Substitutions in an antibody Fv modelled against ribosomal protein eL18

The starting design is an antibody Fv that sits across a polar, acidic surface of large ribosomal subunit protein eL18.

Target sequence: MSKSNPRLSSLIADLKSAARQSGGNVWGDVADRLEKPRRTHAEVNLGRIERYAREDETVVVPGKVLGSGVLQKDVTVAAVDFSSSAETKIEQVGETVSLEQAVQNNPDGSNVRVIR

Starting design: VH: QVQLVQSGAEVKKPGASVKVSCKASGYIFTINLMHWVRQAPGQGLEWMGRISPNDGDTKYAPRLQDRVTMTRDTSTSTVYMELSSLRSEDTAVYYCARGAPRKRETRGRLNYWGQGTTVTVSS VL: DVVMTQSPLSLPVTLGQPASISCKSSQSLSPEDANRSLNWFQQRPGQSPRRLIYKVSIRASGVPDRFSGSGSGTDFTLKISRVEAEDVGVYYCMQGLDGRPTFGQGTRLEIK

Predicted complex (target, then binder):
Amino acid sequence: MSKSNPRLSSLIADLKSAARQSGGNVWGDVADRLEKPRRTHAEVNLGRIERYAREDETVVVPGKVLGSGVLQKDVTVAAVDFSSSAETKIEQVGETVSLEQAVQNNPDGSNVRVIR
Amino acid sequence: QVQLVQSGAEVKKPGASVKVSCKASGYIFTINLMHWVRQAPGQGLEWMGRISPNDGDTKYAPRLQDRVTMTRDTSTSTVYMELSSLRSEDTAVYYCARGAPRKRETRGRLNYWGQGTTVTVSS
Amino acid sequence: DVVMTQSPLSLPVTLGQPASISCKSSQSLSPEDANRSLNWFQQRPGQSPRRLIYKVSIRASGVPDRFSGSGSGTDFTLKISRVEAEDVGVYYCMQGLDGRPTFGQGTRLEIK
């Protein structure tokens, strides 16, 4: 990993804070994954999200969401980054949010599914 | 970069008709419902109806169903709202707004809005 | 039709203070129906509406965390924890049951 990314460092701190203060173990888990080298971060296509997500869940990807495949389920997808095609396809049926906003919205981590 | 770009302002006399267009870009036009919502000066939002771009299916507000017609052109990714027998009370800003997919229409969604088209009906 | 009734209709607030807007539906919404259809919109002066909250309580992308939504049954609330100058505008609740969205009358928020 090159010199620390200020956004990523701040996000990891927020995730750890949510895990400590609100008991959202899922955010601690996501923080741990993002602390690893960037090459190990998730790169998840929509087809994988469609396969494993359930309607109305918040799907968390500890990394980037890519646009291959089809998503028909209404889910909120939170990630570090999205390809432009992924964002477009998700927003037709569901919602995209930044991972920063997802932890702010839901610090206890209820109804979250991590897909990696 | 979802965009909904509406046609320009219109001035009409009572009894005329107006047809407002809404051109969509940045997404697959046929997946999501398109809604029309109007707002009279100083007033709140009034839902007029929606159209499914895929098959042209429509649902209209009961107050307007006798006067409103919504159509679409999939080759240009454009929806149209026509309101006939205009009255001064129809003076409003008319918005298009992208809704949910038809199978989930109860979600409403309305997450992207056009810039609005002012229609003025005056004698 | 489901009627959405907002109160207050006019809400003068001192900058930096909290604001609260009530929305009551004419029929009780099951948790599933509210979770799917209950939304809040903001309309700043001269602009198109923008969505703030969906599924009763979830902030849309880019919406500051000072906005929050809550409620169930017939009673729903939008709160702003610390009003800022950019929050001036009209706020609407909306439900989408039967595929026929209906809006509240709007609550005009002003800085006094």
């Amino acid at each position: 990993m090159s010199k620390s990314n200020p956004r990523l460092s701040s996000l990891i701190a927020d995730l750890k804070s949510a895990a400590r203060q609100s008991g959202g173990n899922v955010w601690g888990d996501v923080a741990d994954r993002l602390e690893k080298p960037r090459r190990t971060h998730a790169e998840v296509n929509l087809g994988r999200i469609e396969r494993y997500a359930r309607e109305d869940e918040t799907v968390v990807v500890p990394g980037k969401v890519l646009g291959s495949g089809v998503l028909q389920k209404d889910v909120t997808v939170a990630a570090v980054d999205f390809s432009s095609s992924a964002e477009t396809k998700i927003e037709q049926v569901g919602e995209t949010v930044s991972l920063e906003q997802a932890v702010q919205n839901n610090p206890d981590g209820s109804n979250v599914r991590v897909i990696r | 970069q979802v965009q909904l770009v509406q046609s320009g302002a219109e001035v009409k006399k009572p009894g005329a008709s107006v047809k407002v267009s809404c051109k969509a870009s940045g997404y697959i036009f046929t997946i999501n419902l398109m809604h029309w919502v109007r707002q009279a000066p100083g007033q709140g939002l009034e839902w007029m109806g929606r159209i499914s771009p895929n098959d042209g299916d429509t649902k209209y507000a009961p107050r307007l169903q006798d006067r409103v017609t919504m159509t679409r052109d999939t080759s240009t990714s454009t929806v149209y709202m026509e309101l006939s027998s205009l009255r001064s009370e129809d003076t409003a800003v008319y918005y298009c707004a992208r809704g949910a997919p038809r199978k989930r229409e109860t979600r409403g969604r309305l997450n992207y809005w056009g810039q609005g088209t002012t229609v003025t009906v005056s004698s | 039709d489901v009627v959405m009734t907002q109160s207050p209709l006019s809400l003068p607030v001192t900058l930096g203070q909290p604001a609260s807007i009530s929305c009551k539906s004419s029929q009780s919404l099951s948790p599933e129906d509210a979770n799917r259809s209950l939304n809040w919109f903001q309309q700043r002066p001269g602009q198109s509406p923008r969505r703030l909250i969906y599924k009763v309580s979830i902030r849309a992308s880019g919406v500051p965390d000072r906005f929050s939504g809550s409620g169930s049954g017939t009673d729903f609330t939008l709160k702003i924890s610390r009003v800022e100058a950019e929050d001036v505008g009209v706020y609407y609740c909306m439900q989408g049951l039967d595929g026929r969205p209906t809006f509240g009358q709007g609550t005009r928020l002003e800085i006094k």

All structures and effects are computed rather than measured, and come from comparing predicted interfaces. Numbering is sequential along each chain and follows no antibody scheme.

Heavy-chain Y27, I28 and N32 in CDR-H1 gather around Q92 on a target helix. In CDR-H3, heavy-chain R98 and P101 meet target E91 and V93, while heavy-chain R104, R107 and R109 form salt bridges among target E55, D56, D74 and E95. The light chain adds salt bridges to target D56 and E95, and hydrogen bonds to target T76, Q101 and N105. This design is the first baseline.

Mutant 1. The binder carries heavy-chain G26→I + heavy-chain R107→N + light-chain Y54→K; predicted affinity decreases relative to the baseline. In the baseline, heavy-chain G26 grazes target T88, heavy-chain R107 pairs with target E55, D56 and D74, and light-chain Y54 hydrogen-bonds to target T76 while resting against E95. The mutant cannot be placed reliably. Losing a positive charge among acidic residues is a plausible cost, although the substitutions are not separated.

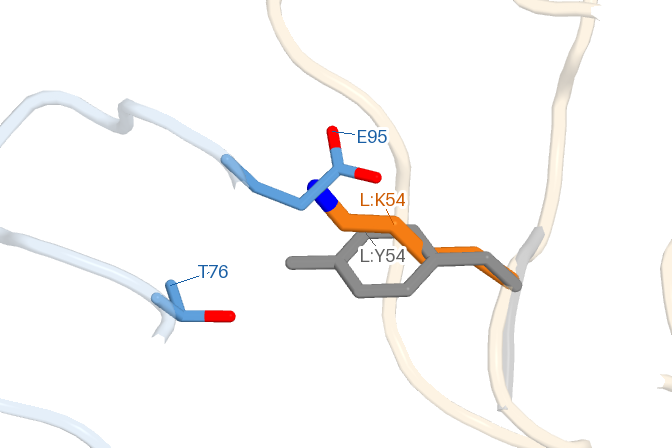
Light-chain Y54→K is laid onto the baseline pose, with the old side chain in gray, the new one in orange, and target T76 and E95 in blue. Dashes in these pictures mark polar contacts in a single prediction; only those that persist from model to model count as bonds in the text.

Mutant 2. For heavy-chain Y27→R + heavy-chain I31→V + light-chain A60→P, affinity is estimated to be far lower than that of the baseline. The original heavy-chain residues lie against target Q92, I31 only lightly, and the backbone of light-chain A60 hydrogen-bonds to target Q101. Proline restricts the backbone and lacks an amide hydrogen, while arginine gives up the aromatic ring. Either could matter, but there is no dependable pose to inspect.

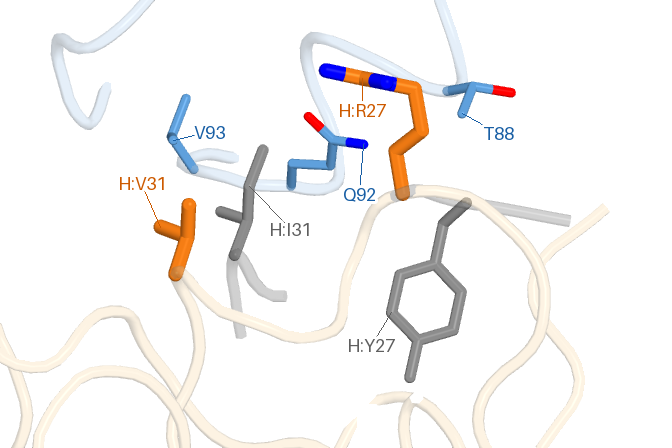
Heavy-chain Y27→R + I31→V is shown with target T88, Q92 and V93.

Mutant 3. For light-chain R59→Y + S61→Y, the predicted effect on binding is unfavorable. Light-chain R59 normally lies along target N105 and hydrogen-bonds to it, while light-chain S61 brushes target T96 and Q101. Bulky rings may fit this polar edge poorly, though their placement is uncertain.

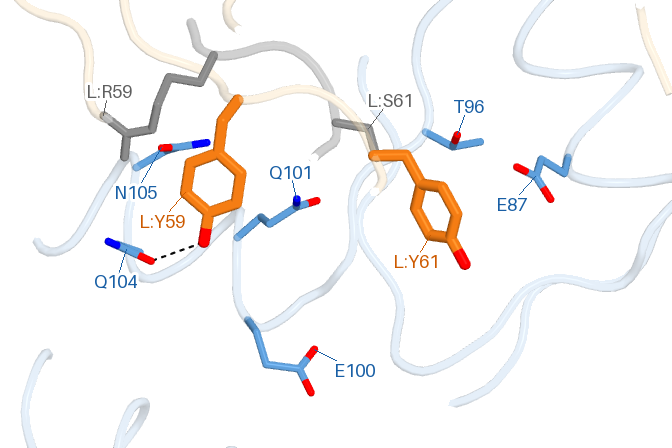
Light-chain R59→Y + S61→Y is shown with target residues including T96, Q101 and N105.

Mutant 4. Carrying heavy-chain I28→T + N54→A + R104→H, the binder is predicted to improve on the baseline. Heavy-chain T28 keeps the hydrogen bond to target Q92, which comes from the backbone, and heavy-chain position 54 has no stable contact before or after. Heavy-chain H104 replaces the salt bridge to target E55 with a hydrogen bond and stays against D74, but loses the bond to the Q72 backbone. Heavy-chain P101 gains packing against target Q92. The compact histidine may help CDR-H3 settle, but no single substitution can be credited. This mutant becomes the baseline.

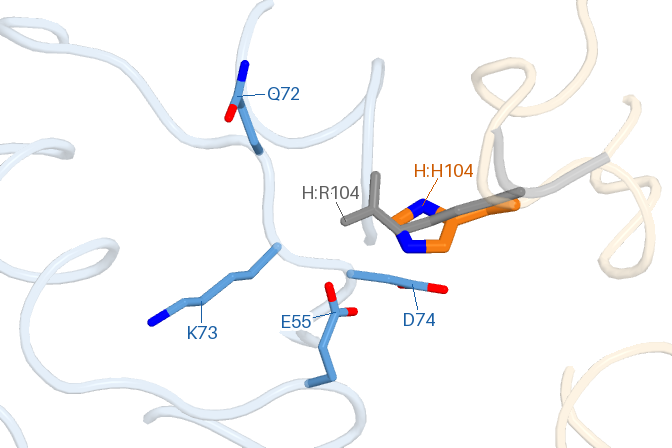
Heavy-chain R104→H is shown with target E55, Q72, K73 and D74.

Mutant 5. With heavy-chain Y27→T + heavy-chain R107→Y + light-chain A60→N, the binder is expected to bind much less tightly. The substitutions remove the ring beside target Q92 and the charge that pairs with target D56 and D74, and alter the residue whose backbone bonds to target Q101. No trustworthy pose emerges, perhaps because separate parts of the interface are disturbed together.

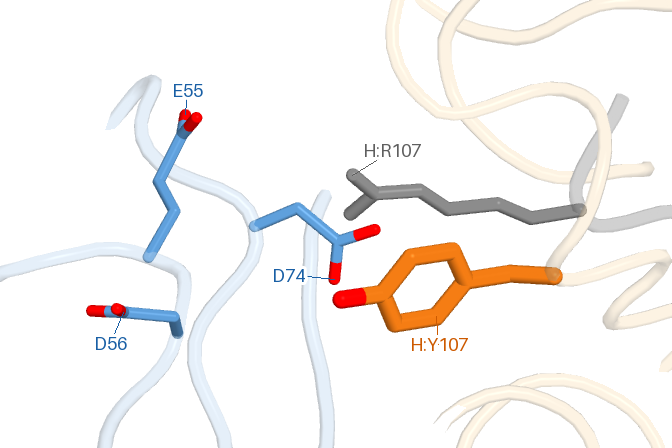
Heavy-chain R107→Y is shown with target E55, D56 and D74.

Mutant 6. The binder carries heavy-chain Y27→L + light-chain A60→D; computed affinity falls far below the baseline. Light-chain D60 keeps the backbone bond to target Q101, but heavy-chain L27 scarcely reaches target Q92. Hydrogen bonds from heavy-chain T28 and N32 to Q92 are lost, as is that from light-chain Y54 to target T76. The tyrosine may therefore help position CDR-H1, although adding a negative charge near an acidic target could also contribute.

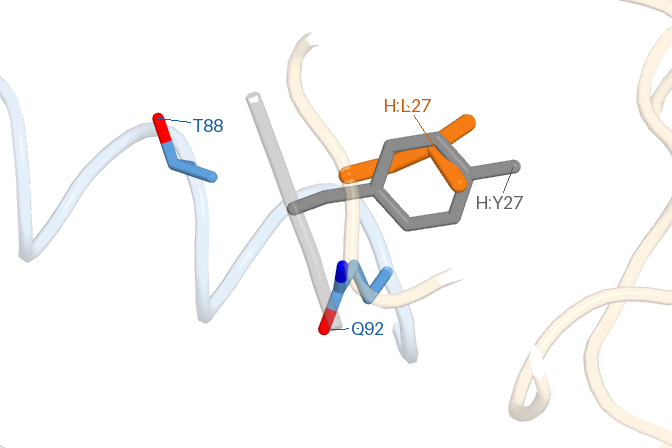
Heavy-chain Y27→L is shown with target T88 and Q92.

Mutant 7. The affinity of the heavy-chain R102→K mutant is estimated to be higher than that of the baseline. Neither side chain holds a persistent target contact, but neighboring heavy-chain K103 now rests against target Q72. Since the charge is conserved, the benefit is probably indirect, through the shape of the loop. The substitution is carried forward.

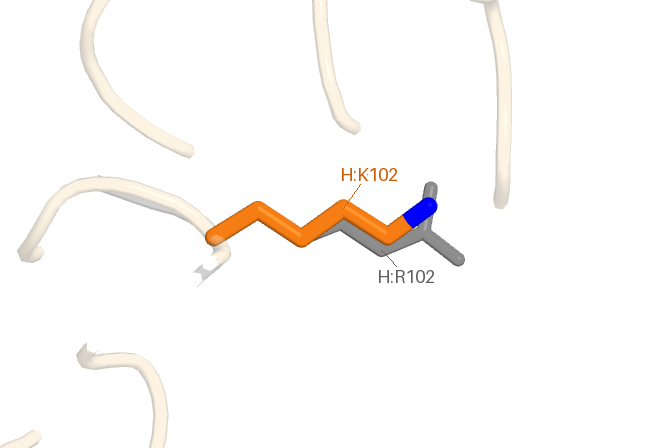
Heavy-chain R102→K is shown, with no target residue close enough to draw.

Mutant 8. For heavy-chain N32→H + R107→Y, the modelled effect on binding is strongly unfavorable. Heavy-chain N32 hydrogen-bonds to both the backbone and side chain of target Q92, whereas histidine lies against target V93 instead. Heavy-chain Y107 loses the salt bridges to target D56 and D74 and finds no lasting replacement. The pose shifts, and heavy-chain Y27, T28 and I31 lose their hold on Q92. New contacts, including a salt bridge from heavy-chain K103 to target E55, apparently do not compensate.

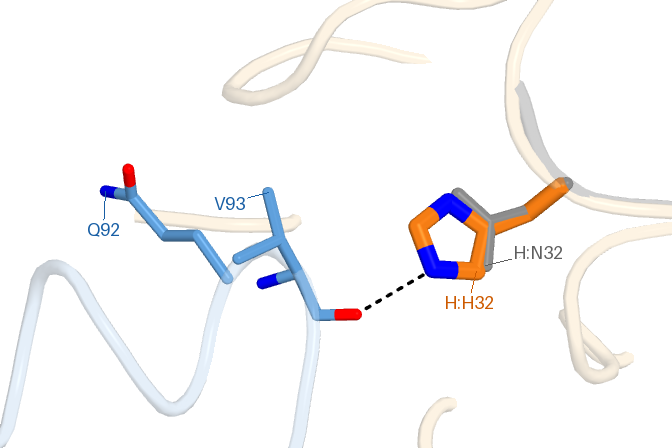
Heavy-chain N32→H is shown with target Q92 and V93, with the old binder laid onto the new pose.

Mutant 9. Carrying heavy-chain I31→F + N32→H + L110→F, the binder is predicted to be greatly impaired. Heavy-chain F31 meets target Q72 in place of Q92, heavy-chain H32 again moves to target V93, and heavy-chain position 110 stays out of steady contact. The binder shifts, losing further contacts with Q92. Because this resembles mutant 8 even with heavy-chain R107 retained, the shared histidine is a likely cause.

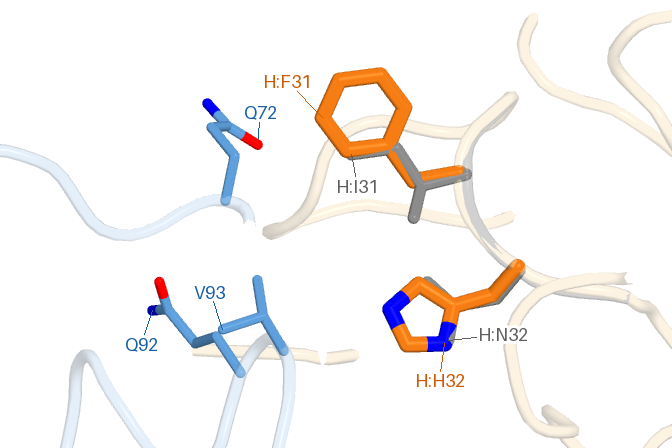
Heavy-chain I31→F + N32→H is shown with target Q72, Q92 and V93, with the old binder laid onto the new pose.

Mutant 10. With heavy-chain N32→S + H104→R, the binder is expected to bind far less tightly. Serine is polar but may be too short to reproduce the asparagine's hydrogen bonds to target Q92. The other substitution restores the starting arginine where histidine meets target E55 and D74. The pose is unresolved, and the share of each change is unknown.

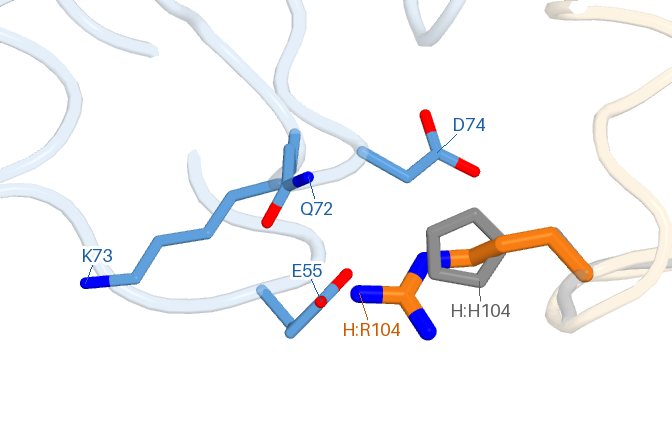
Heavy-chain H104→R is laid onto the baseline pose beside target E55, Q72, K73 and D74.

Mutant 11. The binder carries heavy-chain N32→H + H104→R + R107→Y; predicted affinity drops steeply from the baseline. The replaced residues engage target Q92, E55, D56 and D74, and their successors cannot be located with confidence. Arginine at heavy-chain position 104 does not rescue the pair seen in mutant 8, suggesting that a nearby positive charge is not enough.

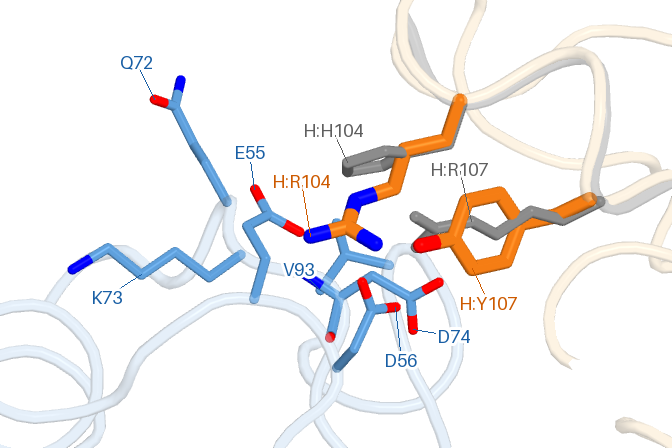
Heavy-chain H104→R + R107→Y is laid onto the baseline pose beside target residues including E55, D56, Q72 and D74.

Mutant 12. For heavy-chain K103→T + light-chain I58→N, estimated affinity is higher than that of the baseline. Heavy-chain K103 gives up its packing and hydrogen bond with target Q72, light-chain I58 gives up a glancing contact with target N105, and neither replacement engages steadily. Elsewhere, heavy-chain R107 regains its starting salt bridge to target E55, and heavy-chain R109 and N111 bond to the target E91 backbone. Heavy-chain H104 and R109 lose contacts with target D74. The gain may reflect a rearranged CDR-H3, and both substitutions enter the baseline.

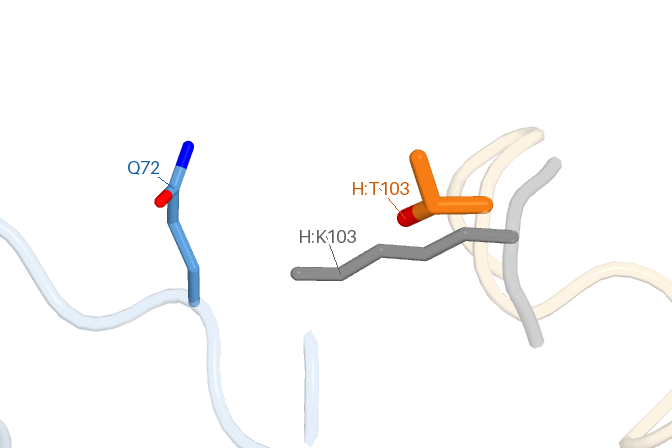
Heavy-chain K103→T is shown with target Q72.

Mutant 13. For heavy-chain R98→L + heavy-chain N111→M + light-chain Y54→N, the computed effect on binding is unfavorable. Both heavy-chain positions lose hydrogen bonds to the target E91 backbone, though methionine lies against E91 and Q92. Light-chain N54 loses the bond to target T76 and only skims E95. Light-chain R51 switches from target E95 to E91, while light-chain K55 picks up E95. The new packing and salt bridges seem a poor exchange for the original network.

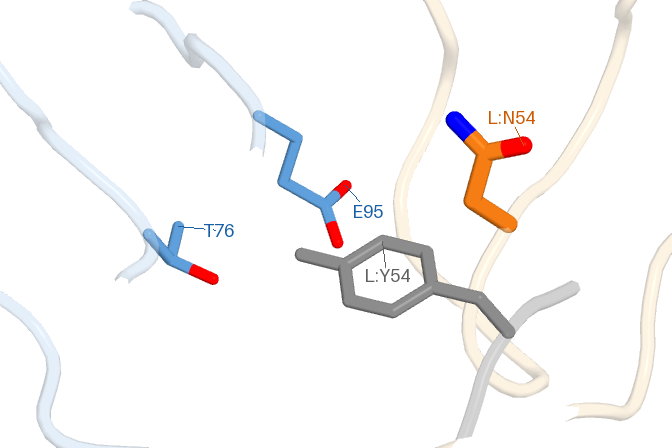
Light-chain Y54→N is shown with target T76 and E95.

Mutant 14. Carrying heavy-chain I31→F + P101→S, the binder is severely impaired in predicted binding. Phenylalanine preserves contact with target Q92, but serine loses the proline's packing against target Q92 and V93. Proline supplies both a nonpolar surface and loop rigidity, so its removal is the likelier cause, although it is not tested alone.

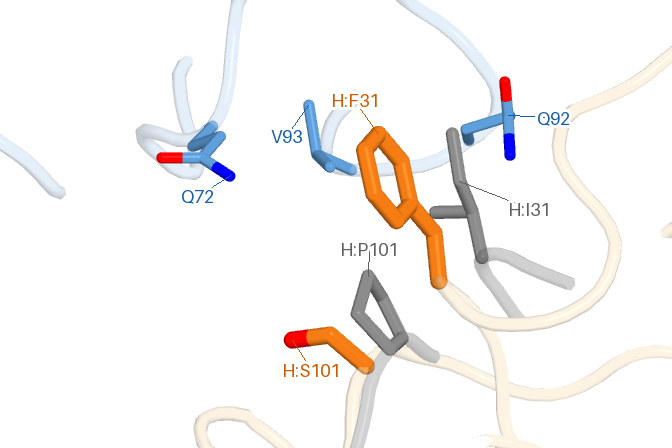
Heavy-chain I31→F + P101→S is shown with target Q72, Q92 and V93.

Mutant 15. With heavy-chain H104→R + heavy-chain R107→Y + light-chain R100→P, binding is expected to be much weaker. In the baseline, heavy-chain H104 hydrogen-bonds to target E55, heavy-chain R107 pairs with target E55, D56 and D74, and light-chain R100 has no regular target partner. No reliable arrangement is found. Loss of the salt bridges is a plausible cause, but proline could also distort CDR-L3.

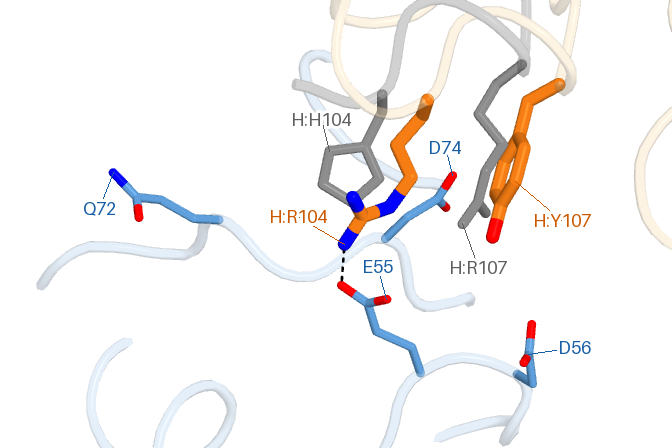
Heavy-chain H104→R + R107→Y is shown with target E55, D56, Q72 and D74.

Mutant 16. The binder carries heavy-chain R107→S alone; modelled affinity decreases relative to the baseline. The short, neutral serine only grazes target D74, and the salt bridges to E55, D56 and D74 disappear. Light-chain R36 and K55 also lose their pairing with target D56, while some packing and hydrogen bonds appear elsewhere. This isolates the value of the arginine and suggests that it also helps align the light chain with the acidic patch.

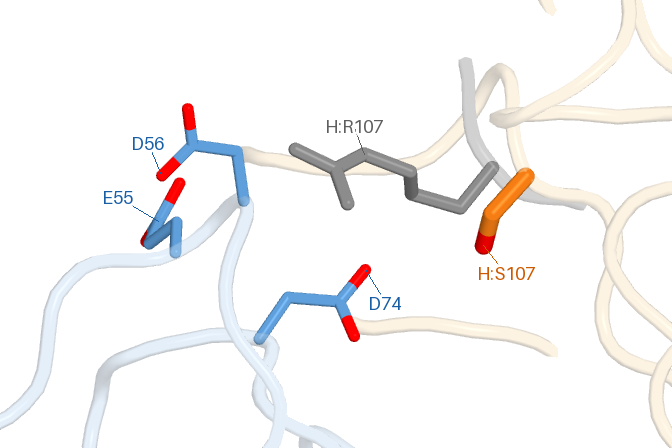
Heavy-chain R107→S is shown with target E55, D56 and D74.

Mutant 17. The affinity of the heavy-chain G26→V mutant is estimated to be close to that of the baseline. Valine, like glycine, makes only marginal contact with target T88, so the added bulk seems tolerated but unused. The baseline is retained.

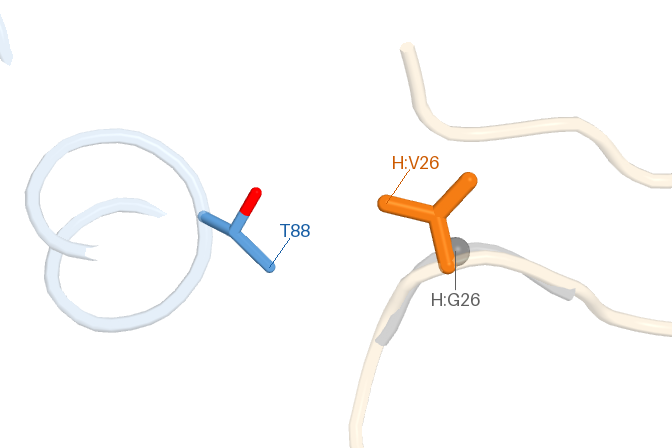
Heavy-chain G26→V is shown with target T88.

The best design overall is mutant 12, which combines heavy-chain I28→T + N54→A + R102→K + K103→T + R104→H with light-chain I58→N. It is predicted to bind far better than the starting design, with moderate confidence in the modelled interface.

Final design: VH: QVQLVQSGAEVKKPGASVKVSCKASGYTFTINLMHWVRQAPGQGLEWMGRISPADGDTKYAPRLQDRVTMTRDTSTSTVYMELSSLRSEDTAVYYCARGAPKTHETRGRLNYWGQGTTVTVSS VL: DVVMTQSPLSLPVTLGQPASISCKSSQSLSPEDANRSLNWFQQRPGQSPRRLIYKVSNRASGVPDRFSGSGSGTDFTLKISRVEAEDVGVYYCMQGLDGRPTFGQGTRLEIK

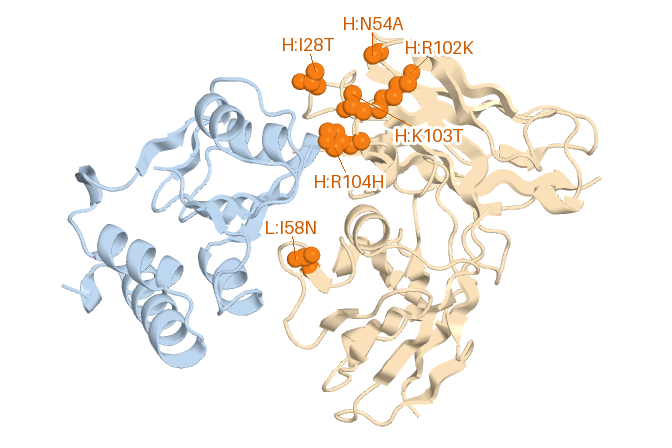
The whole final complex is shown with the target in pale blue, the binder in pale orange, and side chains that differ from the start as orange spheres.

The predictions favor positive charge facing the target's acidic residues. The clearest case is heavy-chain R107, whose long cationic side chain reaches target E55, D56 and D74. Light-chain R36 and K55 support it, while heavy-chain R109 and light-chain R51 pair with target E95. Not every CDR-H3 position needs a charge: the favored loop has threonine at 103 and histidine at 104, beside lysine at 102. Residues without steady contacts are worth varying, since they may improve how their neighbors sit.

Around target E91, Q92 and V93, the predictions favor a small hydrogen-bonding amide at heavy-chain 32, an aromatic ring at 27, proline at 101 and polar side chains at 98 and 111. Light-chain Y54 adds a ring against target E95 and a hydrogen bond to T76. These preferences rest on combined substitutions and are less certain. The changes to avoid, on these predictions, are removing the charge of heavy-chain R107, trading hydrogen bonds to target E91 for nonpolar bulk, and disturbing the close fit around target Q92.